# Reading the interface of a minibinder for a collagen-like protein

The target was a collagen-like protein from Bacillaceae. The site lay mainly on the strands and loops of its C-terminal region, where hydrophobic side chains sit among polar and charged ones.

Target sequence: MDHCPHCCECYWCKLQRRIRGPCGKQGPPGPKGERGEQGPAGPPGTIATAYGFAYSPSKSTQNGIVKFTVAGPLQEFELIPEGLKALKTGVYQITYKVTVNEEGATSNSAKFQLVVNDSINIGSSMTETRTSANLYTTQLFSLLENDVVKLVAAMPQGLSYSLPALQIIQVG

Starting minibinder, 81 residues: SPFYTFDKNNPNHLLDLFRRTAHFLLQQGLITEEEVEEIGEEFLELVEEGNYDEAYDFIMDEFRGEDNEEEFDEYIKELFQ

Every structure and outcome here came from computation, and no affinity was measured. A script chose the substitutions, and each mutant was compared with the template, meaning the best design so far. Substitutions were carried forward only when a mutant became the new template.

## Helices 1 and 2

The first mutant was F18W/E37D. Binder F18 lay against target L15, while E37 had no lasting partner. The mutant scored about level with the template, which stayed in place. The tryptophan met target Y11 and hydrogen-bonded to it, and the aspartate grazed the same residue, so one contact may simply have replaced another.

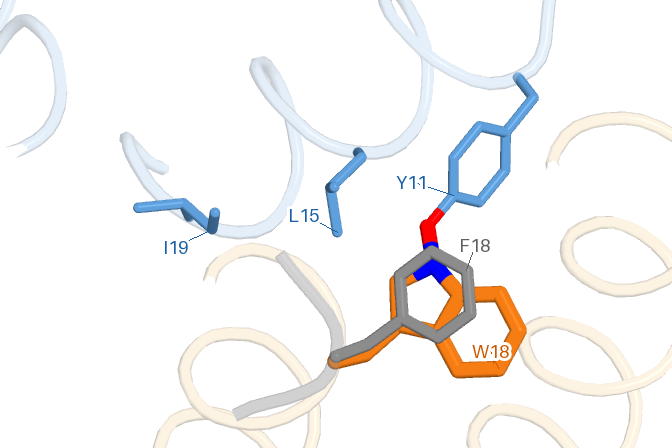
F18W is shown with the old side chain in gray, the new one in orange, and target Y11, L15 and I19 in blue. These views use one predicted model apiece and draw its polar contacts as dashes; the discussion ignores those that don't recur across predictions.

R20N replaced a helix 1 arginine that leaned on target I120 and formed a salt bridge with target D147. By the model, this mutant was less likely to bind. It could not be placed reliably on the target. Asparagine probably lacked both the reach to cover the isoleucine and the charge to pair with the aspartate.

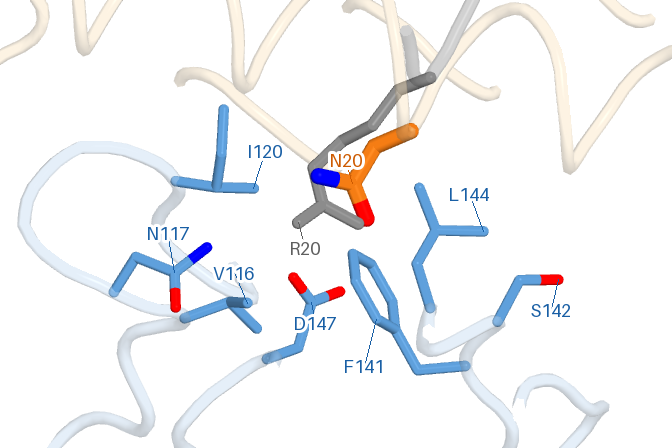
R20N is shown with target I120, F141, S142, L144 and D147.

V36A/L44E altered helix 2, where L44 touched target W12 and I19 and V36 made no regular contact. It scored above the template and replaced it. The glutamate only brushed target Y11, but binder R20 gained target L144 and binder F80 gained target I120. Loosening a hydrophobic hold on the target's N-terminal segment may have favored the main site, though neither substitution was tested alone.

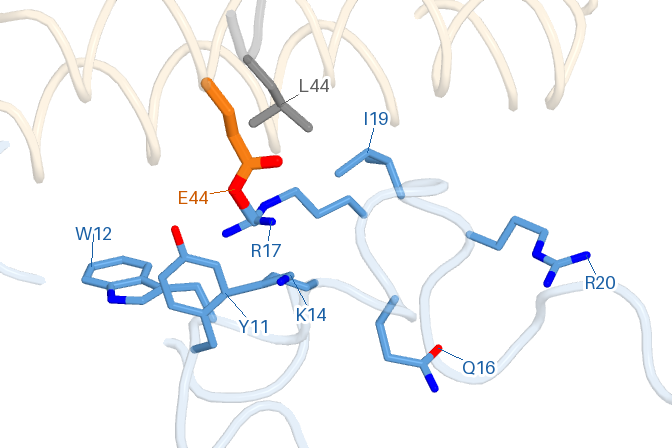
L44E is shown with target Y11, W12 and I19.

Q28R changed a helix 1 glutamine with no stable target partner. The result was expected to be a far stronger binder and became the template. The arginine found no partner either, but binder D16 now nestled against target N117 and I120, and binder R20 hydrogen-bonded to the backbone of target S142. Binder F3 lost target M126. The benefit was presumably indirect, perhaps through charge or the seating of the helix.

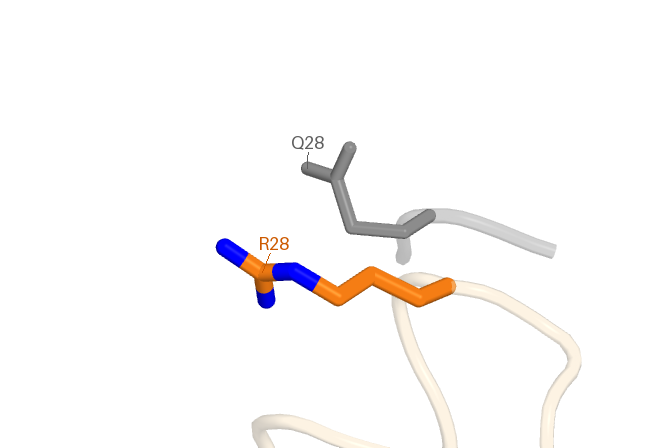
Q28R is shown with no target residue near enough to draw.

In H23Y/L26K, both on helix 1, the old histidine touched target M1 and L144, and the leucine touched target M1 and W12. The model judged this mutant more likely to bind, so it became the template. Y23 kept target L144 and added packing and a hydrogen bond with target S142, while K26 had no lasting partner. Binder A22 left target W12, and binder Y4 gained target I120 and N117, including a hydrogen bond to the N117 backbone. Tyrosine plausibly suited position 23 by offering a ring to the leucine and a hydroxyl to the serine, although L26K may have contributed.

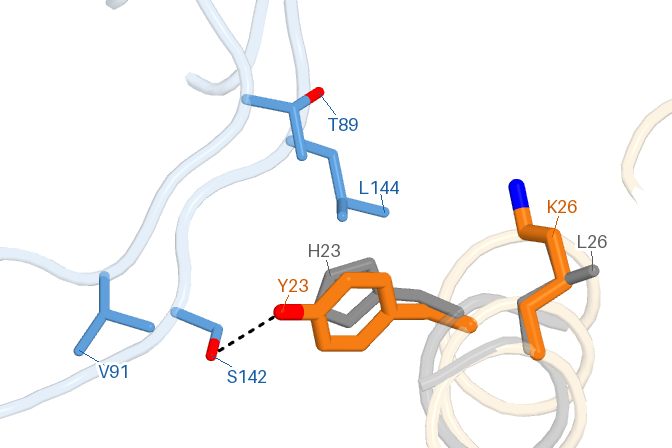
H23Y/L26K is shown with target T89, V91, S142 and L144, the old binder overlaid on the new pose.

## Loops outside the contact surface

N68F replaced a loop asparagine that did not engage the target. It scored below the template. The phenylalanine also went unpartnered, and the binder moved: its F58 met target W12, while its Y4 lost target N117 and I120. A new hydrophobic group may have disturbed the loop.

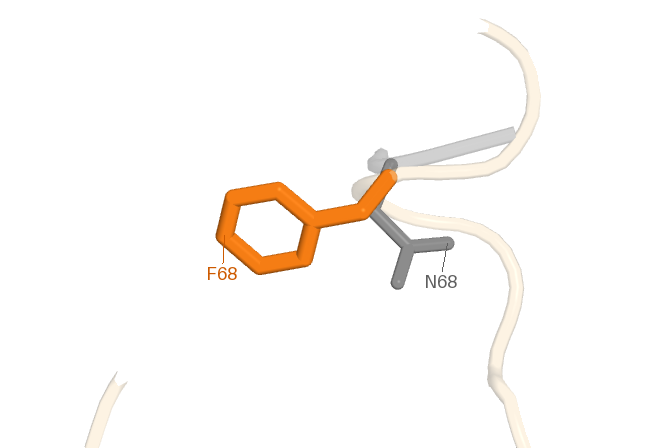
N68F is shown with the old binder overlaid on the new pose and no target residue in range.

L30W/F63I changed two loop residues, neither in regular contact with the target. A weaker binder was predicted. The new side chains stayed off the interface, yet the binder shifted and its Y4 again lost target N117 and I120. The contacts did not reveal why.

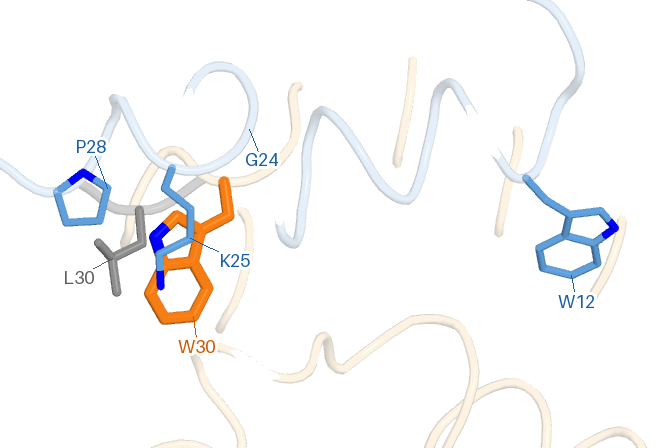
L30W is shown with target W12, G24, K25 and P28.

## The N-terminal loop and the helices

In Y4D/N68M, binder N68 had no partner, whereas Y4 lay across target V115 and N117 through I120. This mutant was far less likely to bind, by the model. D4 kept only the backbone hydrogen bond to target N121, M68 made no lasting contact, and binder H13 lost target D118. Aspartate probably could not replace the ring's broad surface and may have been repelled by target D118, though its effect was not isolated.

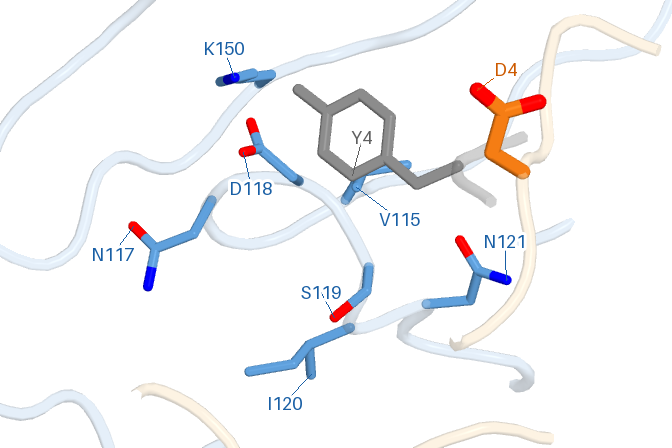
Y4D is shown with target V115, N117, D118, S119, I120 and N121.

S1D/Y23H changed a serine that grazed target Q113 and the tyrosine that met target S142 and L144. It scored far below the template. D1 had no partner, and the histidine retained target L144 but not S142. This supported a role for the tyrosine, although the added N-terminal charge could also have mattered.

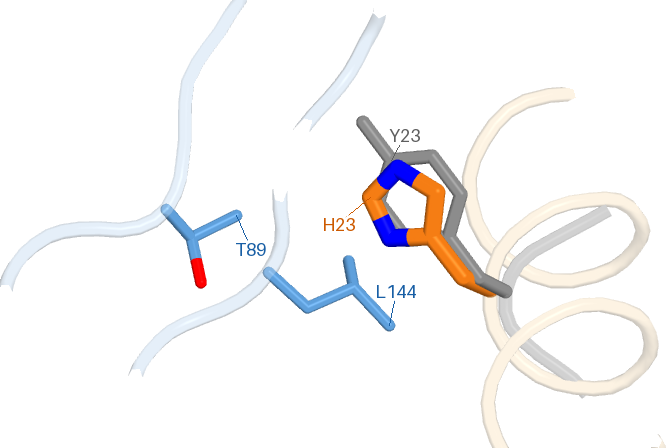
Y23H is shown with target T89 and L144, the old binder overlaid on the new pose.

E38W replaced a helix 2 glutamate lying off the interface. The prediction was a much weaker binder. The tryptophan reached target I19 in an altered pose, while binder Y4 and D16 lost hydrogen bonds to the backbones of target N117 and D118, respectively. The new contact may have drawn the binder away from a better fit.

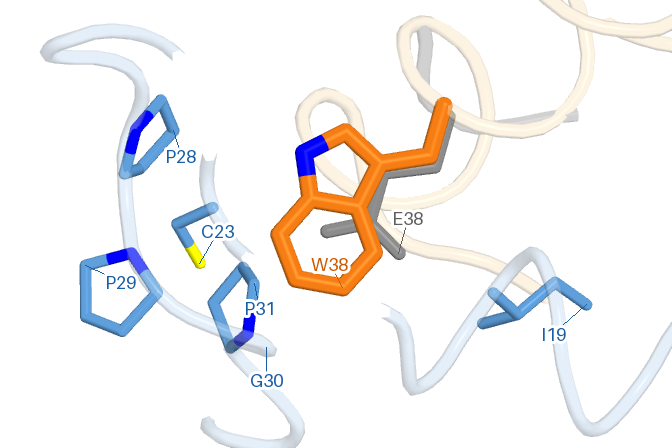
E38W is shown with target I19, C23 and P28, the old binder overlaid on the new pose.

H13A/L25F involved helix 1, where H13 touched target D118 and S119 and hydrogen-bonded to the D118 backbone; binder L25 had no partner. Binding became far less likely in the model. Alanine only skimmed target S119, F25 stayed unengaged, and the shifted binder brought its D16 near the like-charged target D147. Losing the histidine's hold on the loop was a plausible cause.

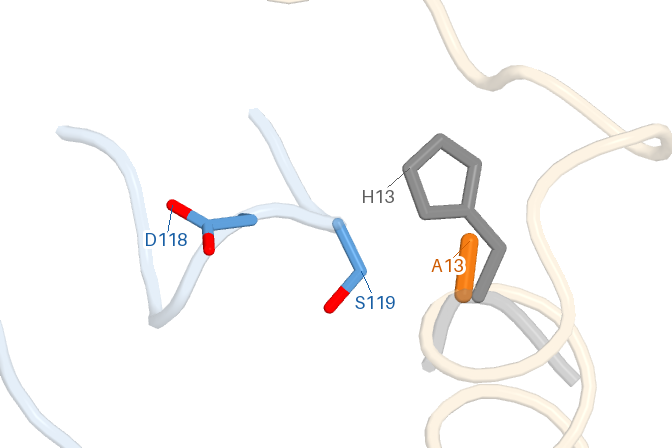
H13A is shown with target D118 and S119.

F6Y/Y23K altered a phenylalanine that brushed target S119 and the tyrosine beside target S142 and L144. This mutant scored far below the template. Y6 had no regular contact, and K23 kept only target L144. Like histidine, lysine missed target S142, suggesting that the leucine contact alone was not enough.

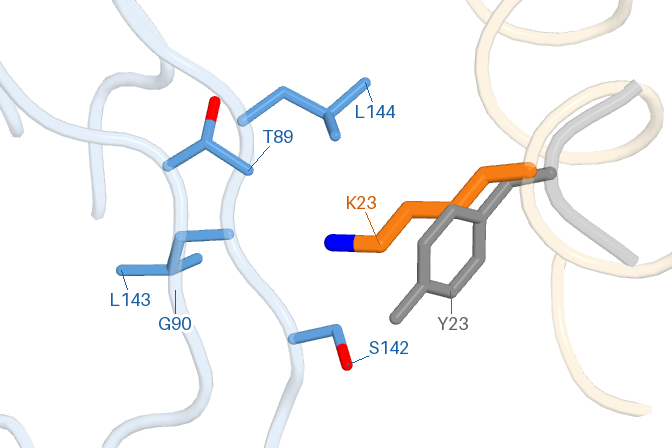
Y23K is shown with target T89, S142 and L144, the old binder overlaid on the new pose.

In F3Q/R19V, the phenylalanine rested among target K111, F112, Q113, V152 and A154. The arginine touched target L144, hydrogen-bonded to the E145 backbone and paired with D147. A far weaker binder was expected. In the rearranged complex, Q3 merely grazed target D118, and V19 lay against target W12 and L15. Losing either the aromatic anchor or the salt bridge could have been responsible.

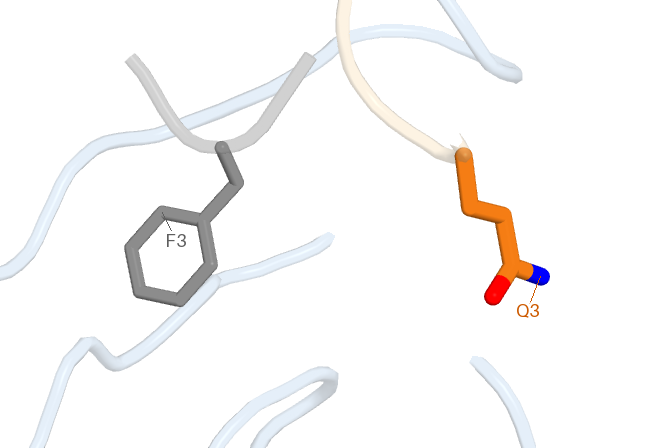
F3Q is shown with the old binder overlaid on the new pose and no target residue in range.

## The rim of the interface and beyond

G65T/D67E changed two loop residues without stable target partners. The model rated it much less likely to bind. Neither replacement engaged the target, but the binder moved and its Y4 lost target N117 and S119. The contacts gave no direct explanation; perhaps the loop needed glycine's flexibility.

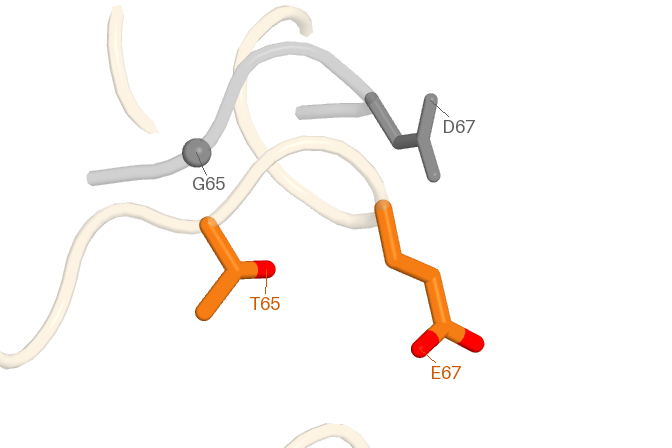
G65T/D67E is shown with the old binder overlaid on the new pose and no target residue nearby.

In N12D/E34D, the helix 1 asparagine touched target D118, while the helix 2 glutamate had no partner. It scored far below the template. Neither aspartate held a contact, and binder F3 lost target F112 as the pose changed. Repulsion between binder D12 and target D118 was a likely contributor.

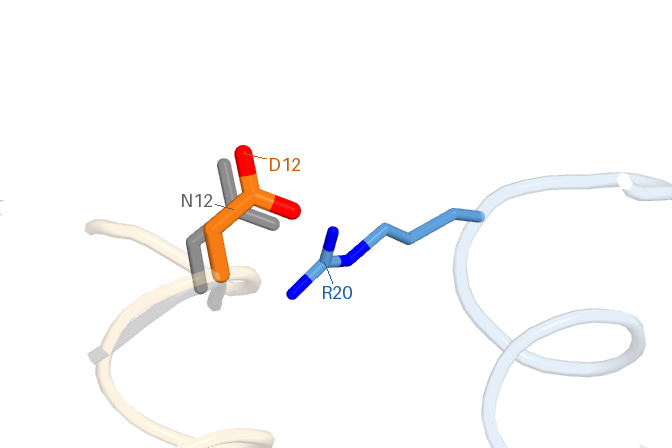
N12D is shown with target R20, the old binder overlaid on the new pose.

P2Y/L25P replaced a proline resting on target N121 and a leucine outside the interface. This mutant was expected to bind more weakly. Neither new residue engaged the target, and binder Y23 lost its packing against target S142. Proline may have distorted helix 1, or the lost contact with target N121 may have mattered.

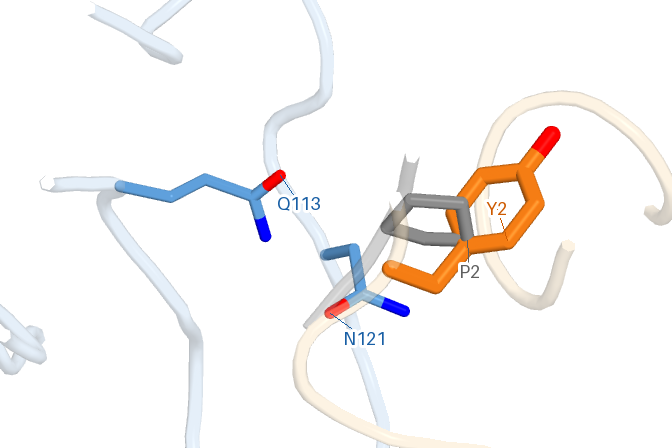
P2Y is shown with target Q113 and N121.

P2N/R64F changed the same proline beside target N121, along with an unpartnered loop arginine. It scored below the template. N2 kept target N121 and hydrogen-bonded to target Q113, and the F64 backbone bonded to target R18. However, binder F3 lost target F112 and binder Y4 lost target N117, so the new bonds apparently did not make up for the displacement.

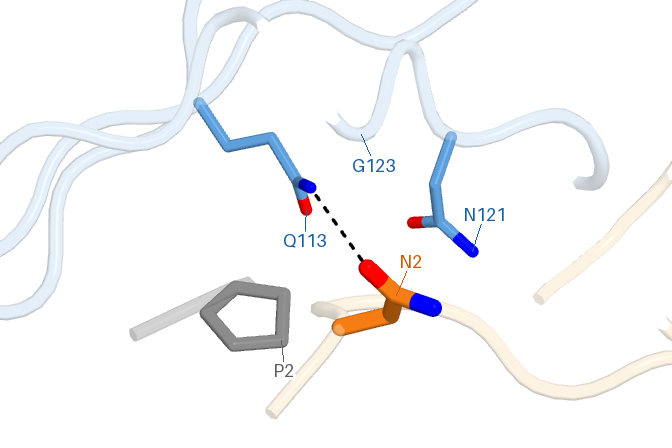
P2N is shown with target Q113, N121 and G123.

## The whole interface

The best design carried H23Y/L26K/Q28R/V36A/L44E. It scored far above the start, and its interface was predicted with confidence.

Final sequence: SPFYTFDKNNPNHLLDLFRRTAYFLKQRGLITEEEAEEIGEEFEELVEEGNYDEAYDFIMDEFRGEDNEEEFDEYIKELFQ

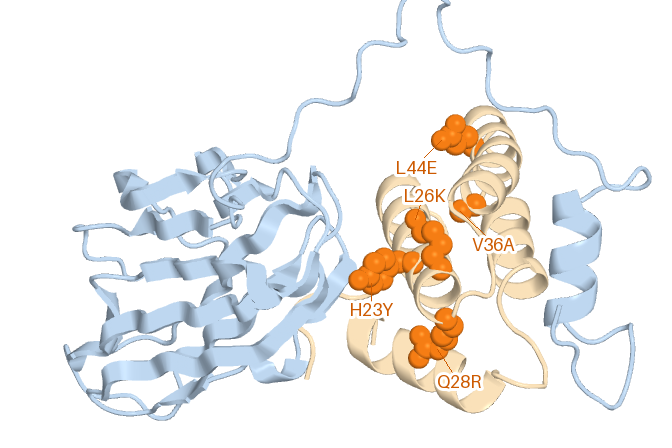
The final complex is shown with the target in pale blue, the binder in pale orange, and side chains that differ from the start as orange spheres.

The predictions favored aromatic residues at binder positions 3 and 4, with phenylalanine on the target's strands and tyrosine along target V115 to I120. On helix 1, they favored N12, H13 and D16 as polar partners for target N117 to S119, long positive side chains at 19 and 20 for target D147, and tyrosine at 23 to span target S142 and L144. Binder L79 and F80 added hydrophobic cover over target I120. Those two and D16 were never varied, and most of the others changed only in pairs.

The predictions argued against shortening the anchoring side chains, placing acids at binder positions 4 or 12 near target D118, and adding bulky hydrophobic residues at outlying positions such as 38 and 68. Contacts with the target's N-terminal segment appeared dispensable. Positions outside the interface still mattered, as arginine at 28 showed, and the favored pose kept binder Y4 and D16 seated against target N117 and D118.